Mutations in a nanobody against a DUF3168 domain-containing protein

The starting design was a 123-residue nanobody that sat across a largely helical face of its target, a DUF3168 domain-containing protein, using its three CDR loops and part of its framework. All structures and binding effects described here were computed, and none was measured in a laboratory.

Target sequence: MSNINEILAAILPTERVIYTGKDKPRTYCTFQRVLENAALSADDTEKQAQITYRVTLFSKTDYESTLETIKAALVAAGFYINAVEGEDYETDTGYYKIPITVQTIKS

Starting nanobody: QVQLQESGGGLVQPGGSLRLSCAASGDISSIDVMGWYRQAPGHQRELVAVKIREDITYYTESVKGRFTISRDNARKMVYLQMNSLKPEDTAVYYCNAVDPKRAYRGSDNYNYWGQGTQVTVSS

Predicted starting complex, target first:
């Protein structure tokens, strides 16, 4: 079972919700569960939940290859990419931020 | 440190095949993510294929069914078998390996790249 943390942590430094380490990498991401909805299986005898995550890529450097790898890995693992939002820039820290909304079915 | 060296590029006619190899050296015993990127003139570097452990394999849409990524951990090699080559596949191909564990200790570099190998598909 490839959960979202295992997938992301294989690609880049990853923490849930907020990065708390003192020595932040130049590129890292966070993830958080933002919503869980009930979903029914096609046979009505089994209920499943749809889970929405926010994945946020932070980078001080060119991030486009890393962003492509994150999206590719999540798609290959069965997540749906709902949105890749526009970049933002944290002037205090020097990081670009790229939020990504993804969904999967919890079984 | 991990060092990557590509080989196997060259000139080939449309419809032909090439096998790219990437030899890894250094401290590679726990690297889970390896992949191939390419960069054509006037374009950004793009992901072609990535393999995460044994269970996740991704190919960009334009190469599905034609390219196959594989690993040989005993020989510390990763391969890209490229069949049915098209002029659109012309690019410099880069091997990539990722070890995020080094970045958790404040390291600045957890991505490793080879120098690239040219693939040219022309009639």
């Amino acid at each position: 079972m490839s959960n979202i943390n295992e997938i992301l942590a294989a690609i880049l430094p990853t923490e849930r919700v907020i990065y708390t380490g003192k020595d932040k990498p130049r590129t890292y991401c966070t993830f958080q569960r933002v919503l869980e909805n009930a979903a029914l299986s096609a046979d009505d005898t089994e209920k499943q939940a749809q889970i929405t995550y926010r994945v946020t890529l932070f980078s001080k450097t060119d991030y486009e290859s890393t962003l492509e790898t994150i999206k590719a890995a999540l798609v290959a693992a069965g997540f749906y990419i709902n949105a890749v939002e526009g970049e933002d820039y944290e002037t205090d820290t020097g990081y670009y931020k790229i939020p990504i909304t993804v969904q999967t079915i919890k079984s | 440190q991990v060092q990557l060296q590509e080989s196997g590029g060259g000139l080939v006619q449309p419809g032909g095949s090439l096998r790219l190899s990437c030899a890894a050296s250094g401290d590679i015993s726990s690297i889970d993510v390896m992949g191939w990127y390419r960069q054509a003139p006037g374009h950004q570097r793009e992901l072609v294929a990535v393999k995460i452990r044994e269970d996740i394999t991704y190919y960009t849409e334009s190469v599905k069914g034609r390219f196959t990524i594989s690993r040989d951990n005993a020989r510390k090699m990763v391969y890209l078998q490229m069949n049915s080559l098209k002029p659109e596949d012309t690019a410099v191909y880069y091997c990539n390996a990722v070890d995020p564990k080094r970045a958790y200790r404040g390291s600045d570099n957890y991505n490793y790249w080879g120098q690239g190998t040219q693939v040219t598909v022309s009639s």

Residues are numbered sequentially along each chain, so nanobody positions do not follow an antibody numbering scheme. The nanobody's V33, I52, V98 and P100 covered a hydrophobic patch around target A10 and I11, while CDR3 extended to target P13, R26 and T27. Framework residues Y37, L47 and W113 met the helix carrying target S65, E68 and T69. Each variant was made from the best design so far, called the baseline, and compared with it.

The prediction for Y58N, in CDR2, was stronger binding. The tyrosine had rested on target A72, whereas the asparagine lay a helical turn away on A76. Framework Y37 gave up its hydrogen bonds to target S65 and T69 and met E68, which also formed a salt bridge with the nanobody's R45. Nanobody D32 reached target A10. The smaller residue may have let the whole interface settle differently. Y58N became the baseline.

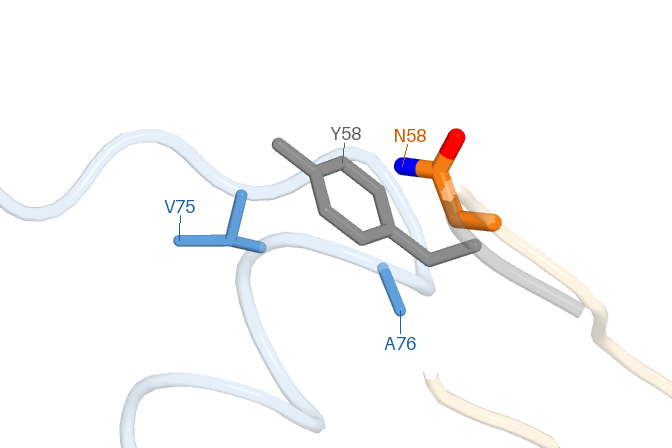
Y58N near target V75 and A76, with the old binder laid onto the new pose, the old side chain gray, the new one orange and target residues blue. Throughout, dashed lines are the polar contacts of just the one model drawn; the discussion ignores those that don't recur across predictions.

D108Y in CDR3 was predicted to impair binding severely. The aspartate had touched target R26 and T61 and formed a salt bridge with the arginine. The tyrosine found no lasting contact, and the nanobody took a different pose. Removing the charge probably released an anchor for this loop.

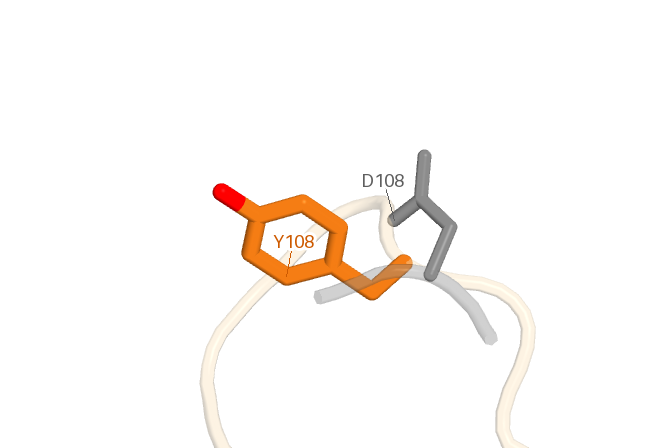
D108Y, with the old binder laid onto the new pose and no target residue near enough to draw.

The N58V variant's predicted affinity fell sharply. Asparagine had lain against target A76, but with valine the nanobody could not be placed reliably. A nonpolar side chain that branches next to the backbone may have been a poor fit at this end of the target helix.

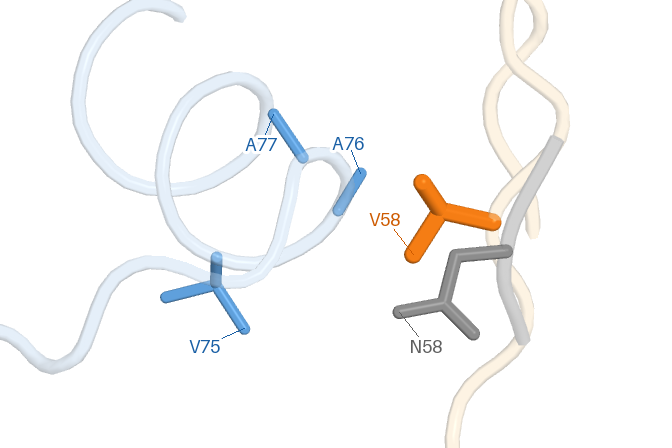
N58V laid onto the earlier pose, near target V75, A76 and A77.

With N96P, modelled binding went far down. The asparagine at the base of CDR3 had hydrogen-bonded to target T69, and the variant yielded no trustworthy complex. Proline cannot replace that side-chain bond, and its ring may also have distorted the strand leading into the loop.

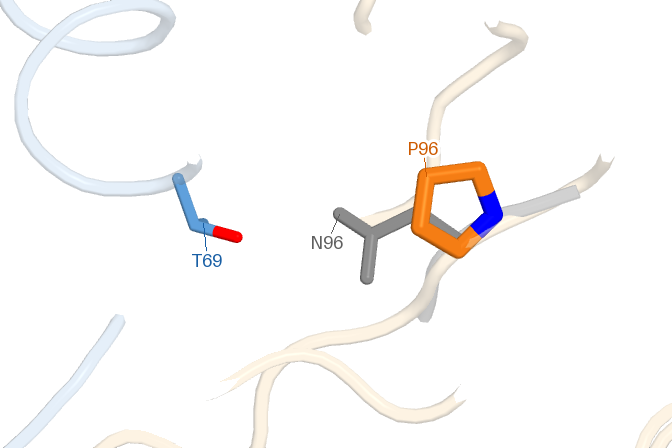
N96P laid onto the earlier pose, near target T69.

V50I was expected to strengthen binding. In CDR2, the valine had touched target A76, while the isoleucine lay against A72 and A73. Alanines leave shallow spaces on a helix surface, and one extra carbon plausibly filled this space better. The mutation joined Y58N in the baseline.

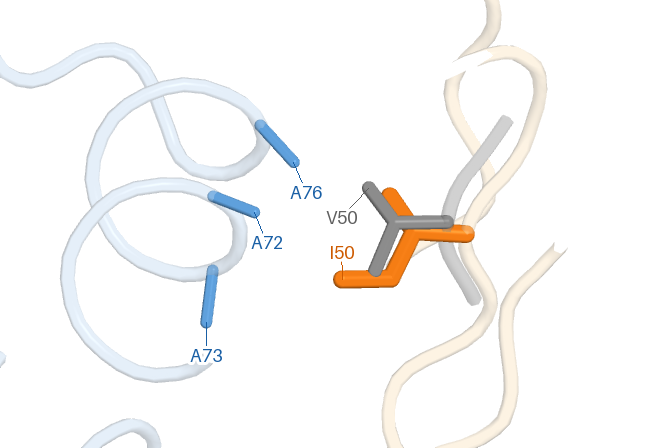
V50I beside target A72, A73 and A76.

For I50F, the computed effect was a major impairment. The isoleucine's fit against target A72 and A73 gave way to a complex with no dependable arrangement. The site had taken the small step up from valine, but a rigid aromatic ring was probably more than it could hold.

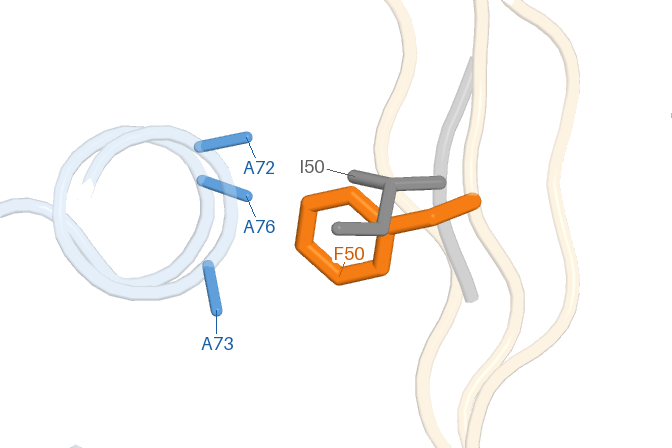
I50F laid onto the earlier pose, near target A72, A73 and A76.

The N58R variant's predicted affinity was roughly maintained. In this baseline, the asparagine both touched target A76 and hydrogen-bonded to its backbone. Arginine kept the contact without the bond, suggesting that a flexible side chain with a polar tip could serve about as well. The baseline kept N58.

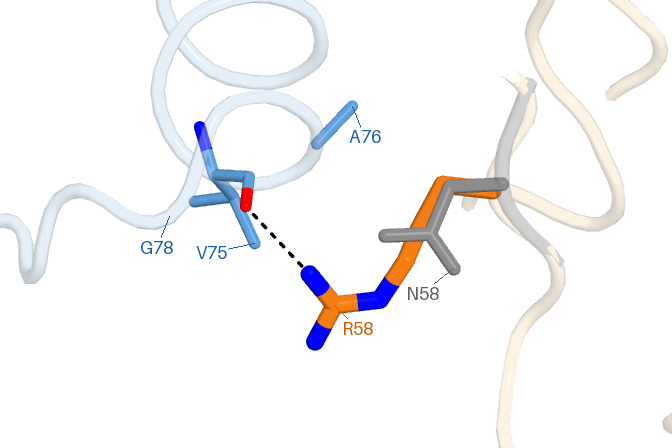
N58R beside target V75, A76 and G78.

With N58L, predicted binding dropped steeply. Leucine is close to asparagine in size but cannot hydrogen-bond to the backbone of target A76, and no convincing pose emerged. Arginine had managed without that bond, so the shared problem with leucine and valine was more likely their wholly nonpolar character.

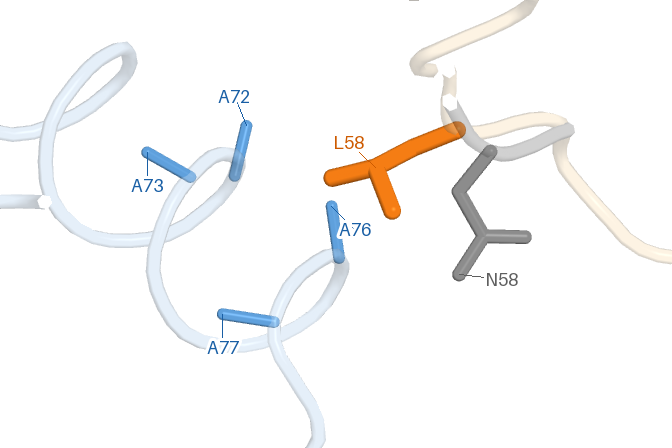
N58L laid onto the earlier pose, near target A72, A73, A76 and A77.

The prediction for D32Y, in CDR1, was much weaker binding. Tyrosine touched target A10 just as aspartate had, although the nanobody's R53 lost its own contact with that alanine. These modest changes did not explain so large a decline.

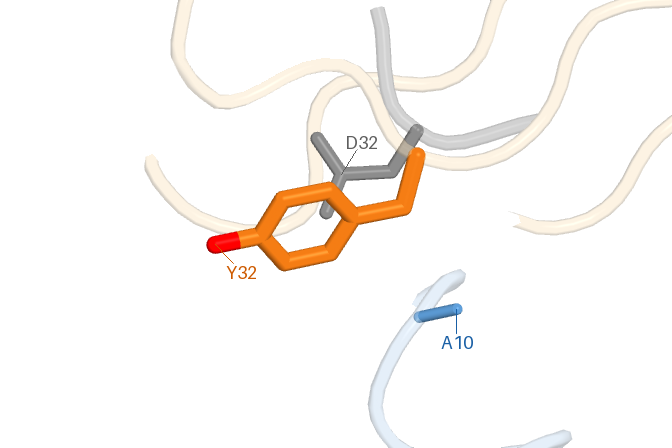
D32Y beside target A10.

D32F came out as a probable wash in the predictions. Phenylalanine only grazed target A10. Nanobody R53 again left A10, Y37 left target A72, and D55 was no longer close to the like-charged target E6. Since this ring was tolerated, neither bulk nor the loss of R53's contact accounted for the tyrosine result. Its hydroxyl may have mattered, though no contact showed how. D32 was retained.

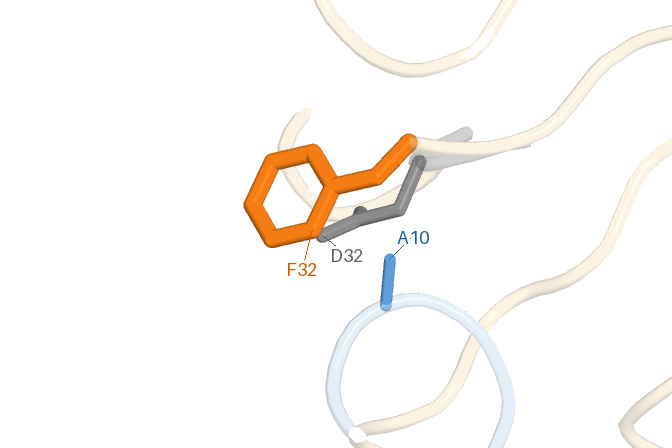
D32F beside target A10.

The R53P variant's computed affinity decreased greatly. The CDR2 arginine had leaned on target A10, whereas proline made no persistent contact and the nanobody bound in another orientation. Other variants had lost the A10 contact without harm in at least one case, so a change in loop shape was a plausible cause.

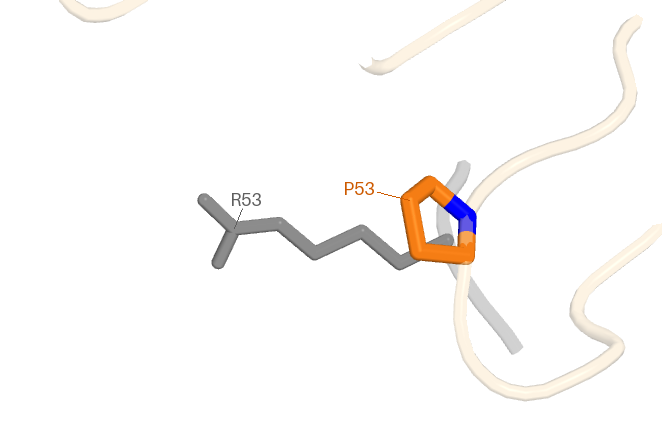
R53P, with the old binder laid onto the new pose and no target residue near enough to draw.

With P100W, expected binding went down heavily. The CDR3 proline had sat against target A10 and I11, and the tryptophan variant had no reliable placement. The mutation probably crowded a close-fitting patch while removing a backbone constraint that helped shape the loop.

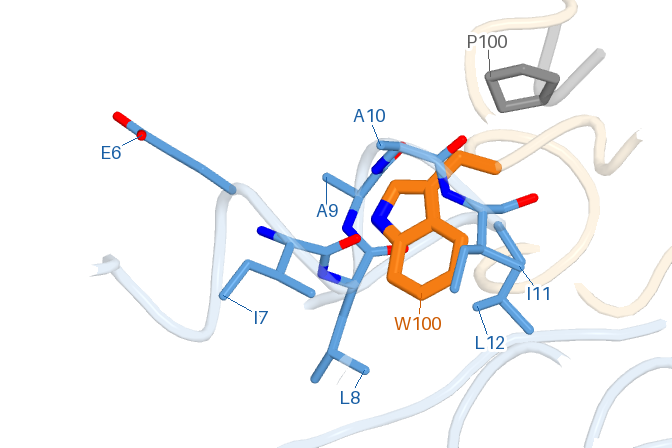
P100W laid onto the earlier pose, near target residues E6 through L12.

I52Y was predicted to weaken binding. The CDR2 isoleucine had bridged target I7 and A73, which lie on separate helices. Tyrosine instead met S65 and E68 in a changed pose, suggesting that the original hydrophobic site could not accommodate its larger, polar-tipped ring.

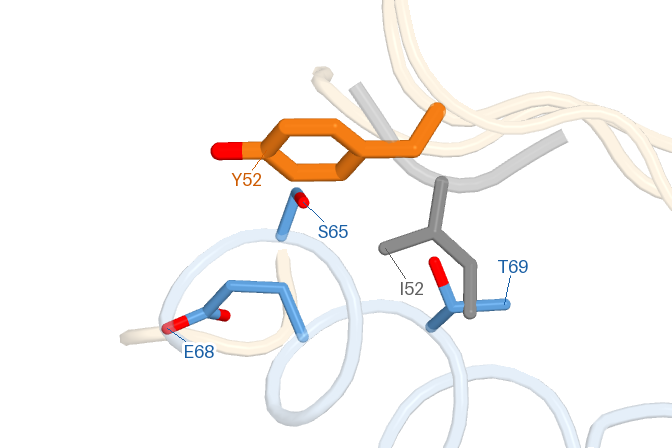
I52Y near target S65, E68 and T69, with the old binder laid onto the new pose.

For D55K, the modelled effect was close to neutral. The CDR2 aspartate had been near target E6, another negative charge, and lysine turned that pairing into a salt bridge. Meanwhile, nanobody Y104 lost contact with target L12. That loss may have offset the gain, or the salt bridge may have been worth little, as is common at protein surfaces. The baseline kept D55.

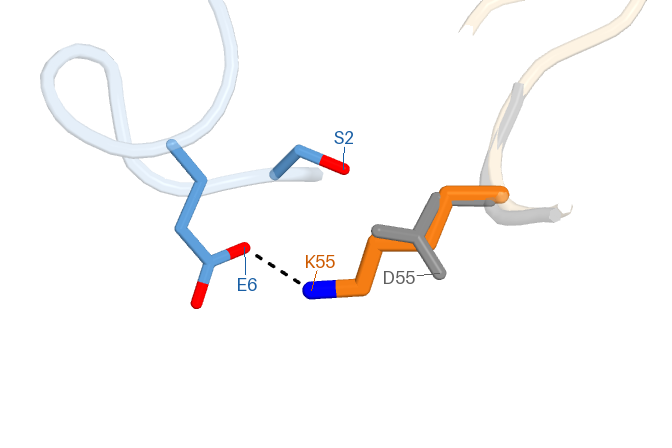
D55K beside target S2 and E6.

The V98L variant's predicted affinity was essentially unchanged. In CDR3, leucine kept valine's contact with target I11 and also reached T69. Nanobody P100 gained target L12 and W113 gained S65, but D32 and R53 left target A10 and Y37 left A72. The longer side chain appeared to redistribute contacts without a net benefit, and it was not carried forward.

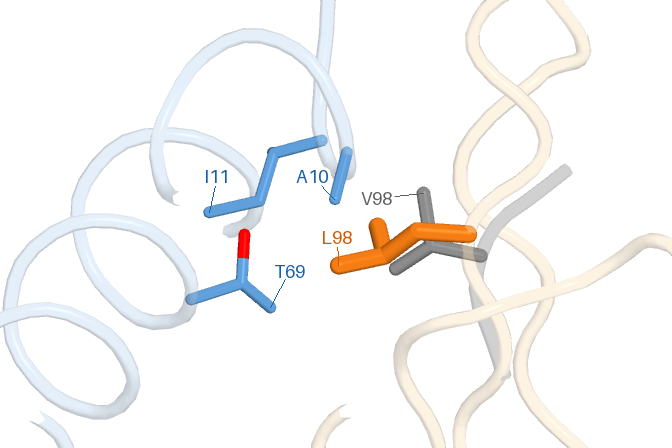
V98L beside target A10, I11 and T69.

With I56L, predicted binding went up. This CDR2 isoleucine had touched target I7, A76 and A77, and leucine kept only the alanines. Nanobody I50 also lost target A72, and Y110 stopped resting against T66. The contacts did not explain the gain, although moving the side-chain branch away from the backbone may have eased the fit. I56L entered the baseline.

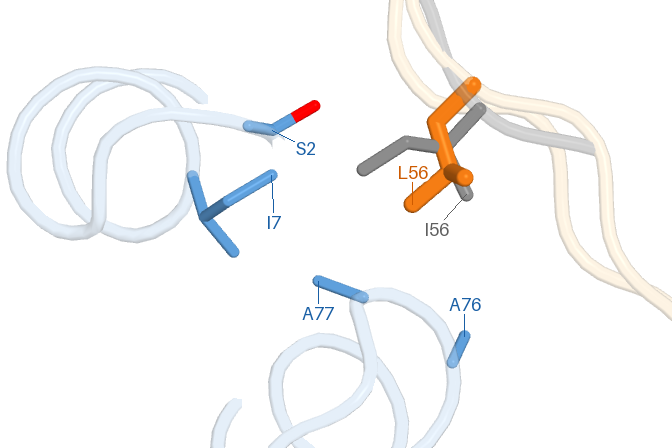
I56L beside target S2, I7, A76 and A77.

The prediction for R53K was far weaker binding. Although lysine preserved the positive charge, the arginine's contact with target A10 was replaced by an uncertain pose. Together with the proline result, this suggested that arginine's shape or hydrogen-bonding capacity mattered, perhaps in organizing CDR2.

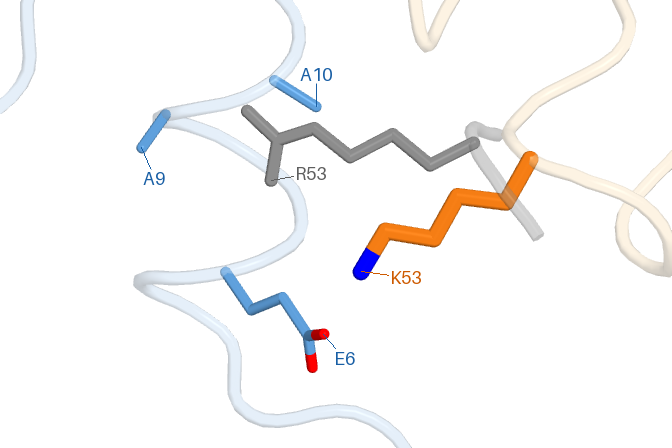
R53K near target E6, A9 and A10.

N96D was computed to be a severe impairment. The asparagine only brushed target T69 in this baseline, yet the similarly sized aspartate left the complex without a credible pose. So light a contact could not explain the result. Both aspartate and proline lack the side-chain amide, which may have supported the base of CDR3.

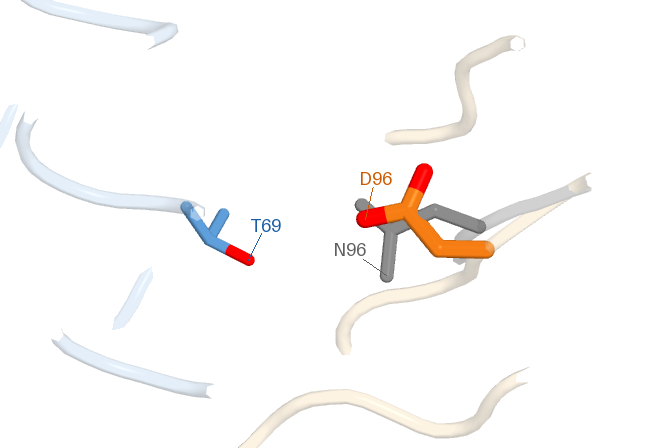
N96D laid onto the earlier pose, near target T69.

The best design overall was V50I+I56L+Y58N, with all three mutations in CDR2. Its predicted binding was far better than that of the starting design, although confidence in the modelled interface was only moderate.

Final nanobody: QVQLQESGGGLVQPGGSLRLSCAASGDISSIDVMGWYRQAPGHQRELVAIKIREDLTNYTESVKGRFTISRDNARKMVYLQMNSLKPEDTAVYYCNAVDPKRAYRGSDNYNYWGQGTQVTVSS

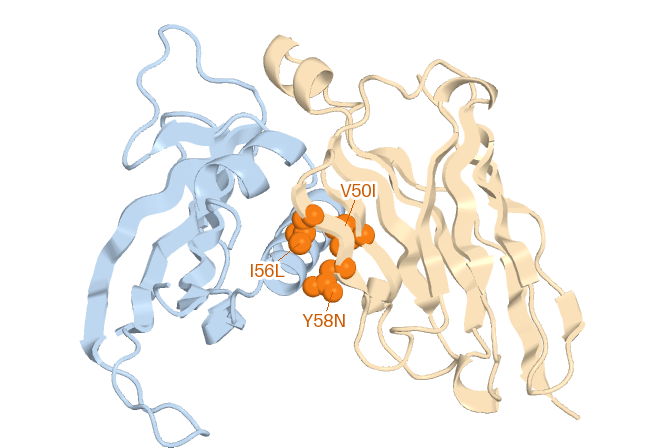
The final complex, with the target pale blue, the nanobody pale orange and the side chains that differ from the start shown as orange spheres.

For this target, the predictions favored closely fitting aliphatic side chains over the alanine-rich helical surface. The nanobody's I50 and I52 covered target A73, with I52 also reaching I7, while L56 covered A76 and A77. V33, V98 and P100 covered the patch at target A10 and I11, and leucine was tolerated at 98. Position 58 did best with a polar, non-aromatic residue, either asparagine or arginine, beside target A76.

Polar contacts flanked this core. The predictions favored keeping the nanobody's D108 opposite target R26, along with R53 and N96, whose importance exceeded their visible contacts. In the final model, nanobody R45 also paired with target E68, and Y110, N111 and W113 hydrogen-bonded to the stretch from S65 to T69, although these residues were never mutated. Reversing the charge at 55 brought no clear benefit. The changes the predictions argued against were aromatic rings at 50, 52, 100 and 108, tyrosine at 32, valine or leucine at 58, and proline or even a close chemical relative at 53 and 96.